Mutating a minibinder against a bacterial antitoxin

Target, a bacterial antitoxin: MDRSEKKLLFDISTAIENIENYIGPQKVFEEYDSNAMLQDAVERNIEIIGEAVNRLLGINPDIKITNSRRIVDARNKIIHGYDTIENSQIWGIIIIHLPVLKAEVDHLLAK

Starting minibinder: GYSKALRKAVDKLLAFIKKIMEEENWEEKMESIFSDLRDKGMAIEVSADDATVDMGVDKNGIIHLLIENNGDSKDVKYKSAESVKELIEILQ

The two are predicted to dock like this:
């Protein structure tokens, strides 16, 4: 695996861990939905993840990362402001899709 | 309640669950599916038209749903369930 590829995978894993630490172990949507500072911190890390996934797909289009489209789309909505992104959508990404991505990234890093 | 745009995708997941429940050993099969989602870092996605329903299971066994209309970014719902019974209630 390319050194650039490993760096991008590590950045993705780290940003997911940041989000997990920020939202806490109880994972309560209402706490997230009512906290603008937390929302900003999570969105910042989703931007990092989406950018890294984009660059990773550019380097290795065959890499085994599922549902990359959802994460990249969320990043694009956050940075471009063309559509507002709903807190429920970000939350679903955090709770449903980030664990899948984390497992895939960690597996690739362990090779 | 779900919008008309979301209903078809929600019904597709509901039908999948109900089909499993027709089997004699459905409780074991359902637990196996949920264990795979929880333990293998997986999610189920069903789609109909512009709508999708994603289902995952967290480490505490809570079922999570993201239900969204790709044609209308404001038509999105997040739901959670602690049991198959509650999951069915949410999808109906």
């Amino acid at each position: 695996m390319d050194r650039s590829e490993k760096k991008l995978l590590f950045d993705i894993s780290t940003a997911i861990e940041n989000i997990e630490n920020y939202i806490g172990p109880q994972k309560v949507f209402e706490e997230y939905d009512s906290n603008a500072m937390l929302q900003d911190a999570v969105e910042r890390n989703i931007e990092i993840i989406g950018e890294a996934v984009n660059r990773l797909l550019g380097i290795n289009p065959d890499i085994k990362i599922t549902n990359s489209r959802r994460i990249v789309d969320a990043r694009n909505k956050i940075i471009h402001g063309y559509d507002t992104i709903e807190n429920s959508q970000i939350w679903g990404i955090i709770i449903i899709h980030l664990p899948v991505l984390k497992a895939e990234v960690d597996h690739l890093l362990a090779k | 309640g779900y919008s008309k745009a979301l209903r078809k995708a929600v019904d597709k997941l509901l039908a999948f669950i109900k089909k499993i429940m027709e089997e004699e050993n459905w409780e074991e099969k359902m637990e196996s599916i949920f264990s795979d989602l929880r333990d293998k870092g997986m999610a189920i996605e069903v789609s109909a038209d512009d709508a999708t329903v994603d289902m995952g299971v967290d480490k505490n066994g809570i079922i999570h749903l993201l239900i969204e209309n790709n044609g209308d970014s404001k038509d999105v719902k997040y739901k959670s369930a602690e049991s198959v019974k509650e999951l069915i209630e949410i999808l109906q």

All structures and binding outcomes here are computed by a model, not measured.

Step 1. In the binder's strands, Thr52 hydrogen-bonds to target Arg70 and Leu66 rests against target Gly92. What do Thr52Val and Leu66Pro do together? Prediction: The design ranks far lower, with no reliable binding pose. Valine lacks the hydroxyl and proline disrupts a strand's backbone hydrogen bonding, so either could be responsible.

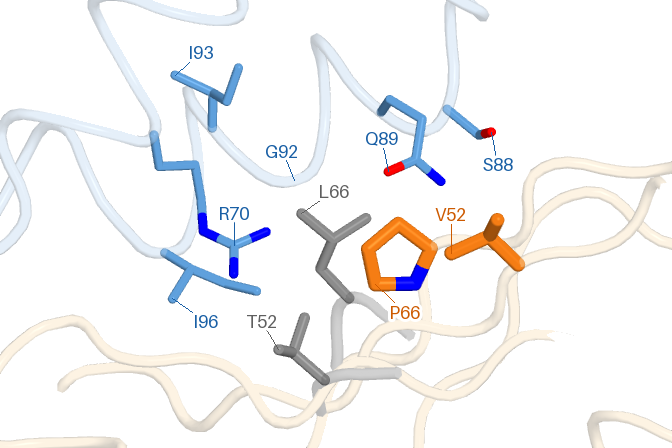
Thr52Val and Leu66Pro near target Arg70 and Gly92, with old side chains in gray, new ones in orange and target residues in blue. Dashes in these pictures mark polar contacts in a single prediction; the description keeps to bonds found in a majority of the models.

Step 2. Binder Tyr78, on the fourth strand, lies against target Phe29, Ser88 and Trp91. How does Tyr78Ile fare? Prediction: It ranks far below the starting design, and the model cannot place it with confidence. A short, branched side chain probably covers this patch less well than a broad ring.

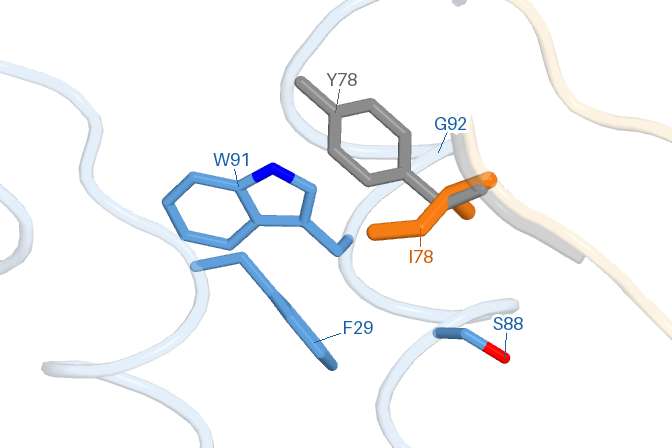
Tyr78Ile with target Phe29, Ser88, Trp91 and Gly92.

Step 3. On the binder's third strand, His64 contacts target Ile95 and Ile96. What follows from His64Met? Prediction: Predicted affinity falls sharply, and no dependable pose emerges. Methionine looks suited to two isoleucines, but histidine's flat shape or polar nitrogens may matter more than hydrophobicity here.

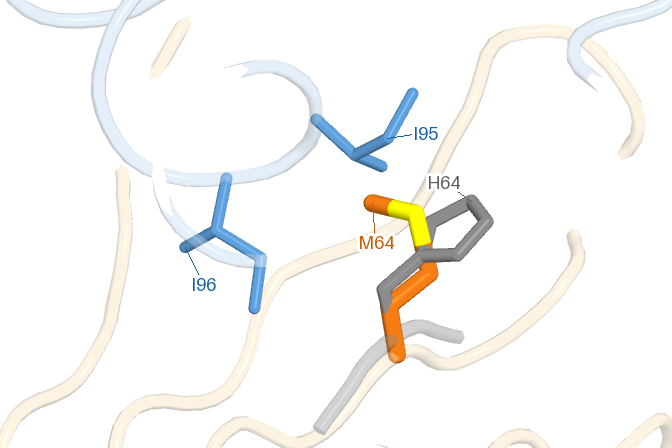
His64Met beside target Ile95 and Ile96.

Step 4. Ala43, in a binder loop, only grazes target Ile96 and Val100. What does Ala43Val change? Prediction: The mutant ranks higher and becomes the working design. Val43 now sits against Ile96, while binder Asp54 loses its contact with that residue. The added methyl groups probably fill space beside a nonpolar part of the target helix.

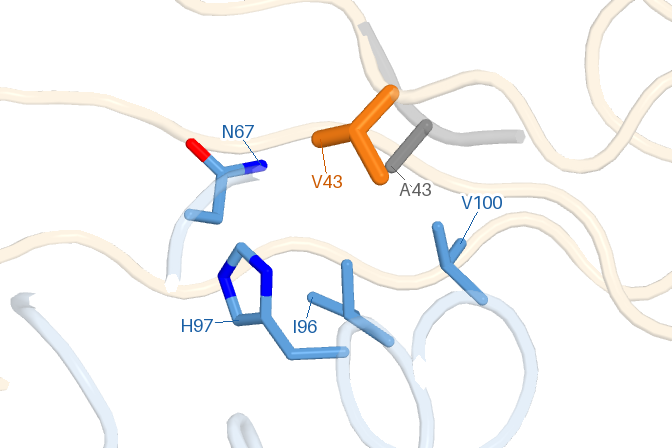
Ala43Val with target Asn67, Ile96, His97 and Val100.

Step 5. The binder's loop residue Gly41 hardly reaches target Val100, and its Tyr78 meets target Phe29, Ser88 and Trp91. What happens with Gly41Ser plus Tyr78Phe? Prediction: Predicted affinity rises, and both mutations join the working design. Ser41 settles against Val100. Phe78 gives up Phe29, keeps Ser88 and Trp91, and gains Gly92, Ile95 and Ile96 on the target. This step alone cannot divide the credit.

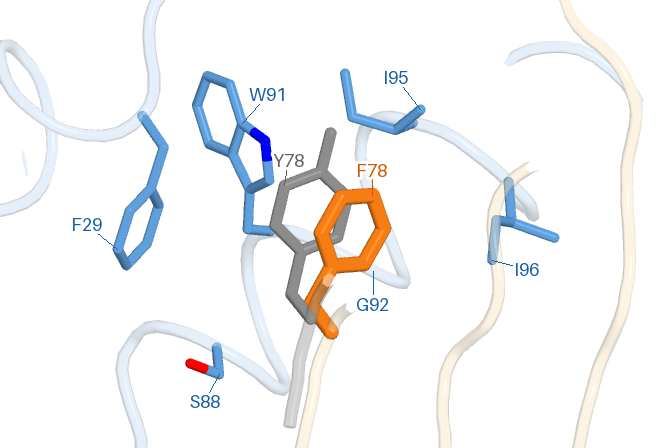
Tyr78Phe with target Phe29, Ser88, Trp91, Gly92, Ile95 and Ile96.

Step 6. Binder Ser41 touches target Val100. What does the reversal Ser41Gly do by itself? Prediction: It ranks far below the working design. The pose shifts, and Gly41 makes a backbone hydrogen bond to target Asn67 instead. Serine therefore contributes, perhaps through its Val100 contact or by making the loop less flexible.

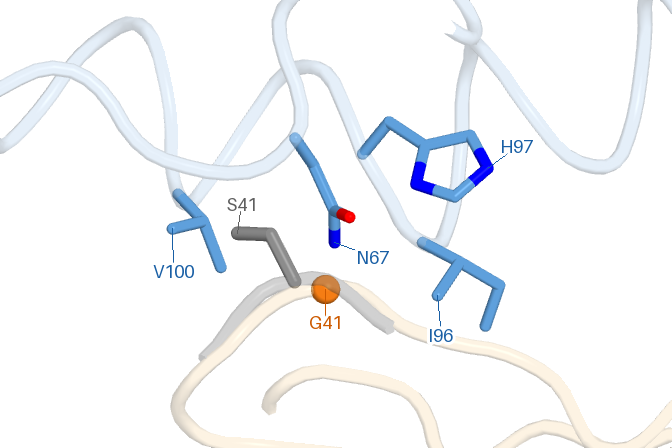
Ser41Gly near target Asn67 and Val100, with the old binder laid onto the new pose.

Step 7. Binder Phe78 spans target Ser88, Trp91, Gly92, Ile95 and Ile96. And the other reversal, Phe78Tyr? Prediction: Predicted affinity falls. Tyrosine retains only Ser88 and Trp91, suggesting that its hydroxyl keeps the ring from settling near the isoleucines. Both mutations from step 5 thus help, and both stay.

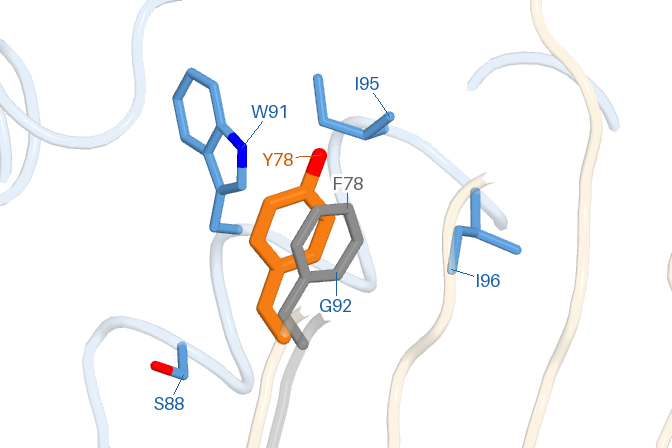
Phe78Tyr with target Ser88, Trp91, Gly92, Ile95 and Ile96.

Step 8. From a binder loop, Lys74 hydrogen-bonds to target Thr84 and forms a salt bridge with target Glu86. Where does Lys74His rank? Prediction: Far lower. His74 makes no lasting target contact, the pose moves, and binder Val76 and Phe78 lose target Glu86 and Ile96, respectively. Histidine, shorter and mostly neutral, probably cannot supply lysine's reach and charge.

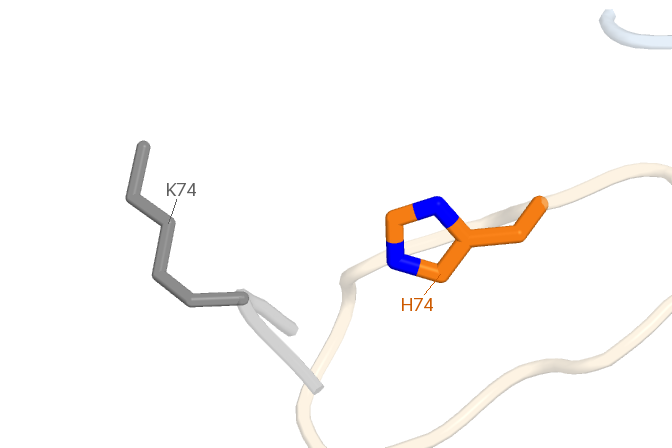
Lys74His, with the old binder laid onto the new pose and no target residue close enough to draw.

Step 9. Binder Asp54 forms a salt bridge with target Arg70 and a hydrogen bond with target His97, while binder Leu65 just brushes target Ile96. What comes of Asp54Asn with Leu65Ile? Prediction: The pair ranks far lower and yields no trustworthy pose. Losing the charge opposite Arg70 is a plausible cause, but branching at position 65 could also disturb the strand.

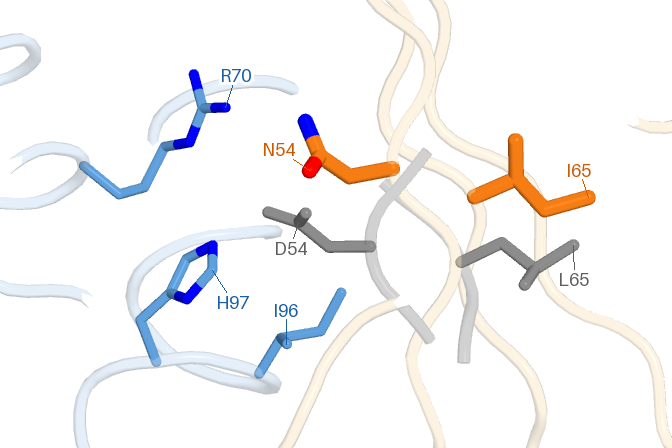
Asp54Asn and Leu65Ile with target Arg70, Ile96 and His97.

Step 10. Binder Leu66 still lies over target Gly92. What does Leu66Pro do alone? Prediction: Predicted affinity drops steeply, again without a reliable pose. Proline probably distorts the strand and uncovers the space above the glycine. That could account for step 1, leaving the effect of Thr52Val unknown.

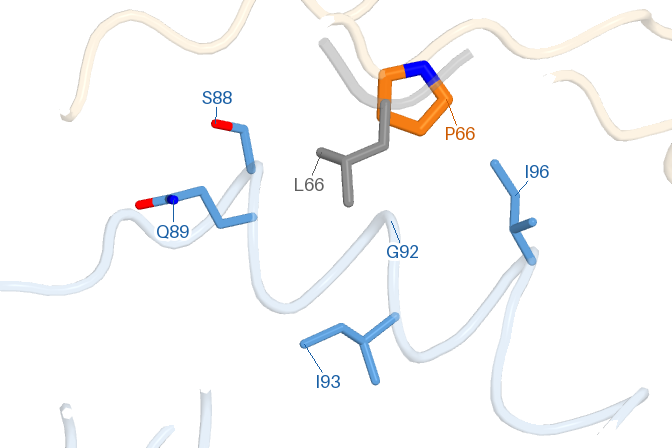
Leu66Pro with target Ser88, Gln89, Gly92, Ile93 and Ile96.

Step 11. Glu68, on the binder's third strand, forms a salt bridge with target Arg70. What is the effect of Glu68Leu? Prediction: The design ranks higher, and the mutation is carried forward. Leu68 nestles against target Arg70 and Gln89, whose side chains have nonpolar stems. Since binder Glu45 and Asp54 also pair with Arg70, covering those stems may be worth more than another acid.

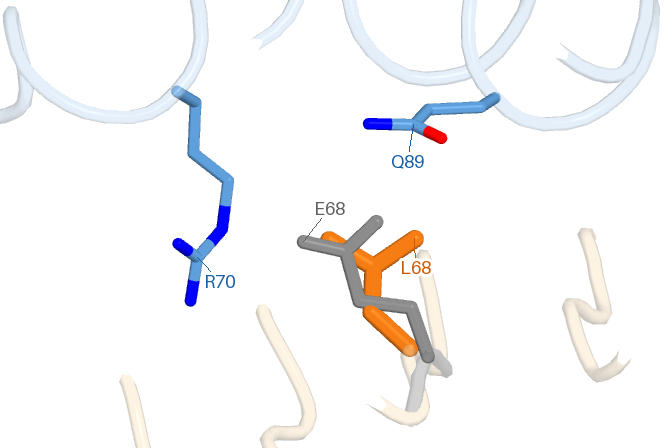
Glu68Leu beside target Arg70 and Gln89.

Step 12. Binder His64 meets target Ile95 and Ile96, and binder Leu66 meets target Gly92. How do His64Phe and Leu66Thr fare together? Prediction: They rank far below the working design, with no convincing placement on the target. Phenylalanine removes histidine's polar atoms and threonine offers less nonpolar surface than leucine, but their effects cannot be separated.

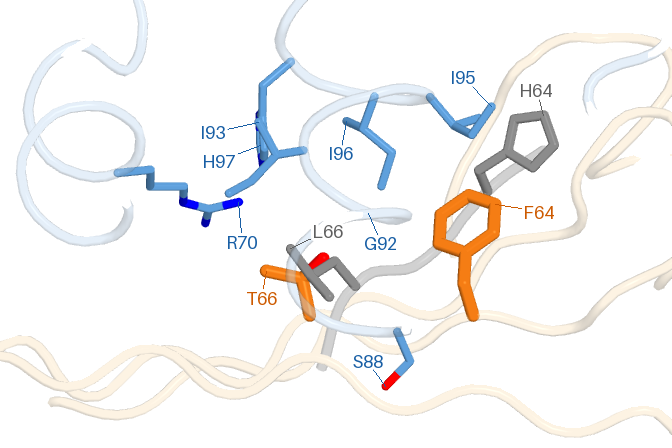
His64Phe and Leu66Thr near target Gly92, Ile95 and Ile96.

Step 13. In the current working design, Phe78 covers target Trp91, Gly92, Ile95 and Ile96. What about Phe78Thr? Prediction: Predicted affinity falls. Thr78 touches only target Ser88 and Trp91, and is probably too small to reach the isoleucines.

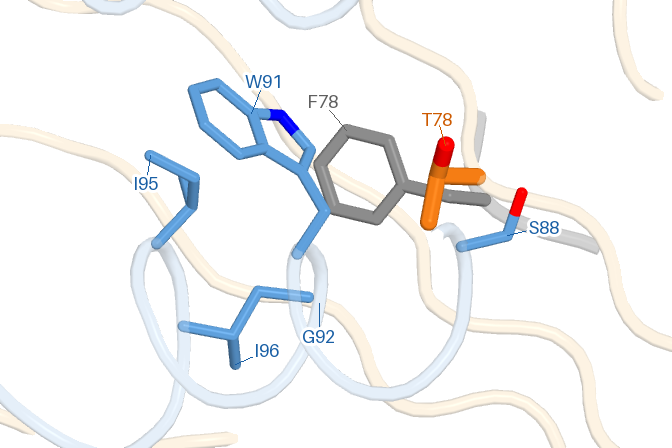
Phe78Thr with target Ser88, Trp91, Gly92, Ile95 and Ile96.

Step 14. Binder Leu68 lies along target Arg70 and Gln89. How does Leu68Thr compare? Prediction: It ranks much lower. Thr68 scarcely meets Gln89 and loses Arg70, while binder Val76 loses target Glu86. Removing glutamate's charge is apparently not enough here; the side chain also seems to need leucine's reach and nonpolar bulk.

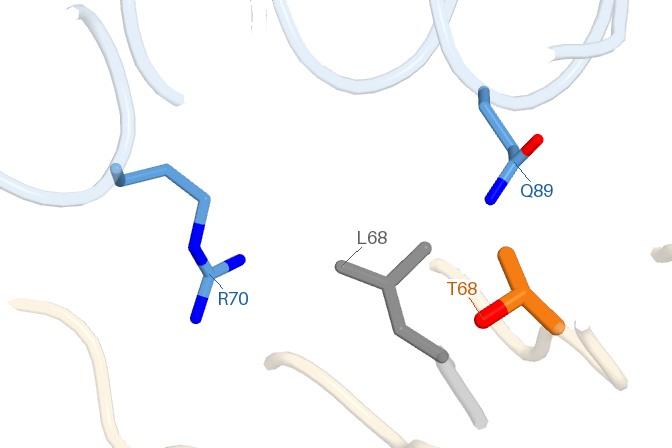
Leu68Thr beside target Arg70 and Gln89.

Step 15. Binder Val43 now contacts target Ile96 and His97. What results from Val43Glu? Prediction: A large fall in predicted affinity, with no well-defined pose. Burying a carboxylate beside Ile96 is probably costly, consistent with the earlier gain from alanine to valine.

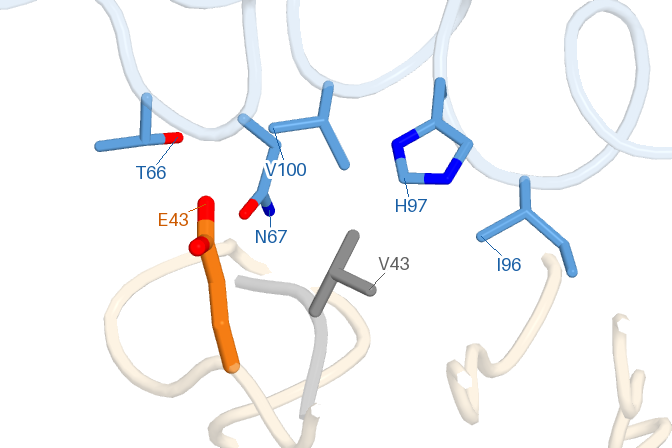
Val43Glu near target Ile96, His97 and Val100, with the variant laid onto the earlier design's pose.

Step 16. In this working design, binder Lys74 only skims target Thr84 and Glu86. What does Lys74Met do? Prediction: It ranks far lower, and the model finds no pose it trusts. Such faint contacts do not explain so large a loss. Both replacements tried here remove a full positive charge, so attraction to the target's acidic loop may matter.

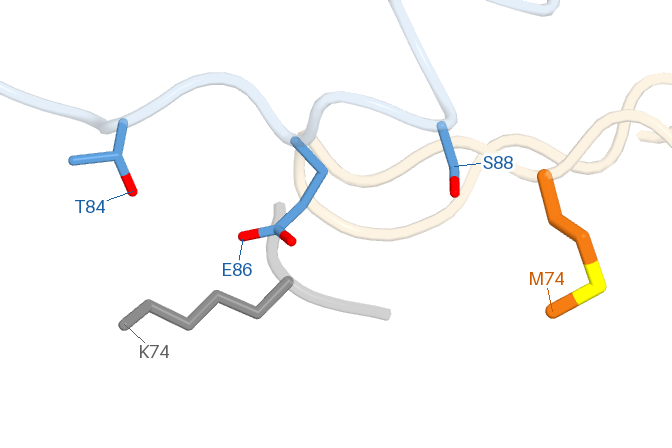
Lys74Met near target Thr84, Glu86 and Ser88, with the variant laid onto the earlier design's pose.

Step 17. Val76, on the binder's fourth strand, sits against target Glu86, Ser88 and Gln89. Which way does Val76Glu go? Prediction: Predicted affinity falls. Glu76 forms a salt bridge with target Lys77 but gives up valine's contacts. The new ion pair apparently does not repay the lost fit, and nearby Glu86 may repel the acid.

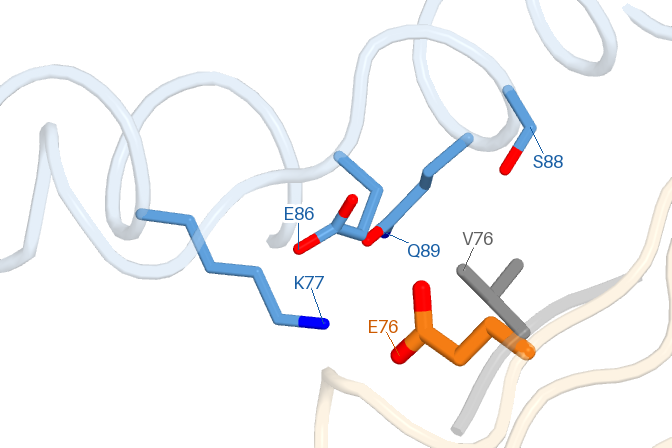
Val76Glu with target Lys77, Glu86, Ser88 and Gln89.

Step 18. Binder Ser41 remains against target Val100. What does Ser41Asn bring? Prediction: The ranking is about the same, and the working design keeps serine. Asn41 touches target Val100 and Ala103, while binder Glu45 loses a salt bridge with target Arg69. Gain and loss may cancel; either small polar residue seems to serve here.

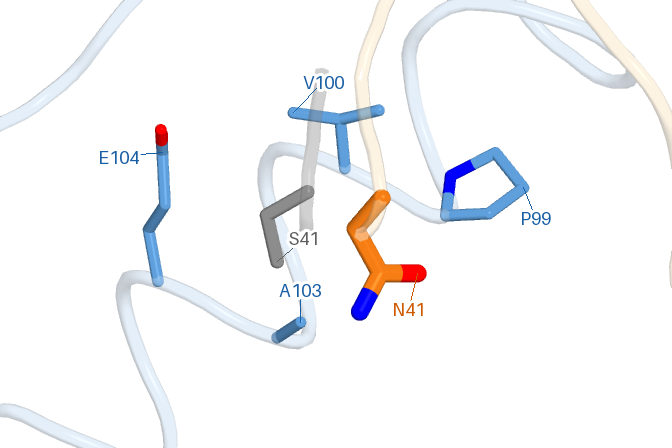
Ser41Asn with target Pro99, Val100, Ala103 and Glu104.

Step 19. Binder Phe78 rests on target Trp91, Gly92, Ile95 and Ile96. How does Phe78His do? Prediction: It ranks far lower. His78 keeps only Trp91, although binder Lys74 gains a hydrogen bond to target Thr84. A ring alone seems insufficient: the site appears to favor a large, wholly nonpolar one.

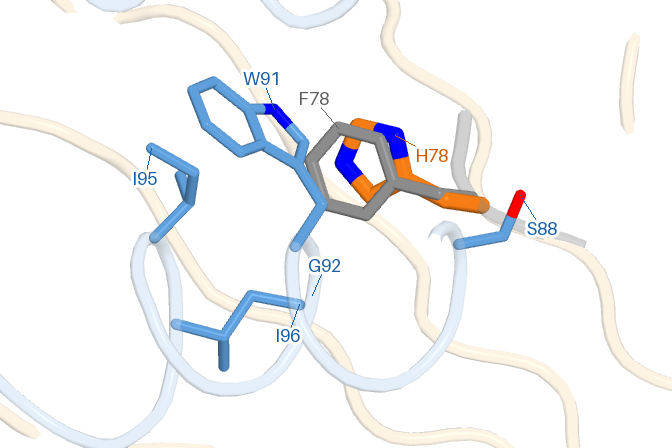
Phe78His with target Ser88, Trp91, Gly92, Ile95 and Ile96.

The best design is the working design from step 11, carrying Gly41Ser, Ala43Val, Glu68Leu and Tyr78Phe. It ranks far higher than the start, and its interface is modelled with confidence.

Final minibinder: GYSKALRKAVDKLLAFIKKIMEEENWEEKMESIFSDLRDKSMVIEVSADDATVDMGVDKNGIIHLLILNNGDSKDVKFKSAESVKELIEILQ

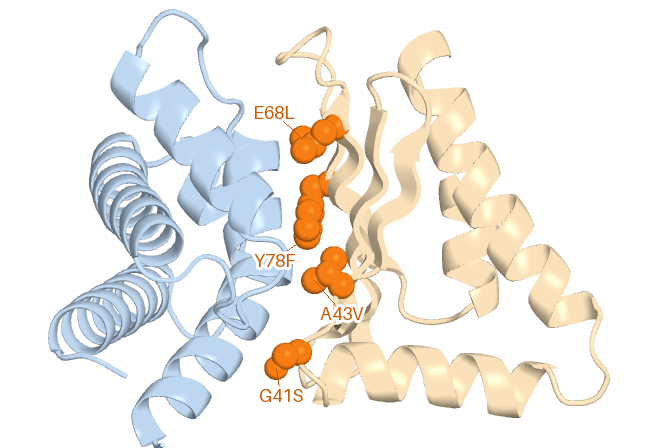
The final complex, with the target in pale blue, the binder in pale orange and side chains that differ from the start as orange spheres.

What does this target want? The predictions favor close cover of its helical surface from Ser88 to Val100. On the binder, that means phenylalanine at 78 over target Trp91, Gly92, Ile95 and Ile96, valine at 43 against Ile96 and His97, and serine or asparagine at 41 beside Val100. Binder His64, Leu66 and Val76 complete the surface, and no replacement tried for them ranks as well.

Around target Arg70, the favored design combines binder Glu45, Asp54 and Thr52 as polar partners with Leu68 as a nonpolar cover, although none of those three polar residues is tested alone. Binder Lys74 is worth keeping near target Glu86, even where its contacts look faint.

The predictions argue against proline at binder position 66, glycine at 41, acids at 43 or 76, threonine at 68, and smaller or more polar side chains at 78. They also caution against judging by salt bridges alone: giving one up at 68 raises predicted affinity, while gaining one at 76 comes with a fall.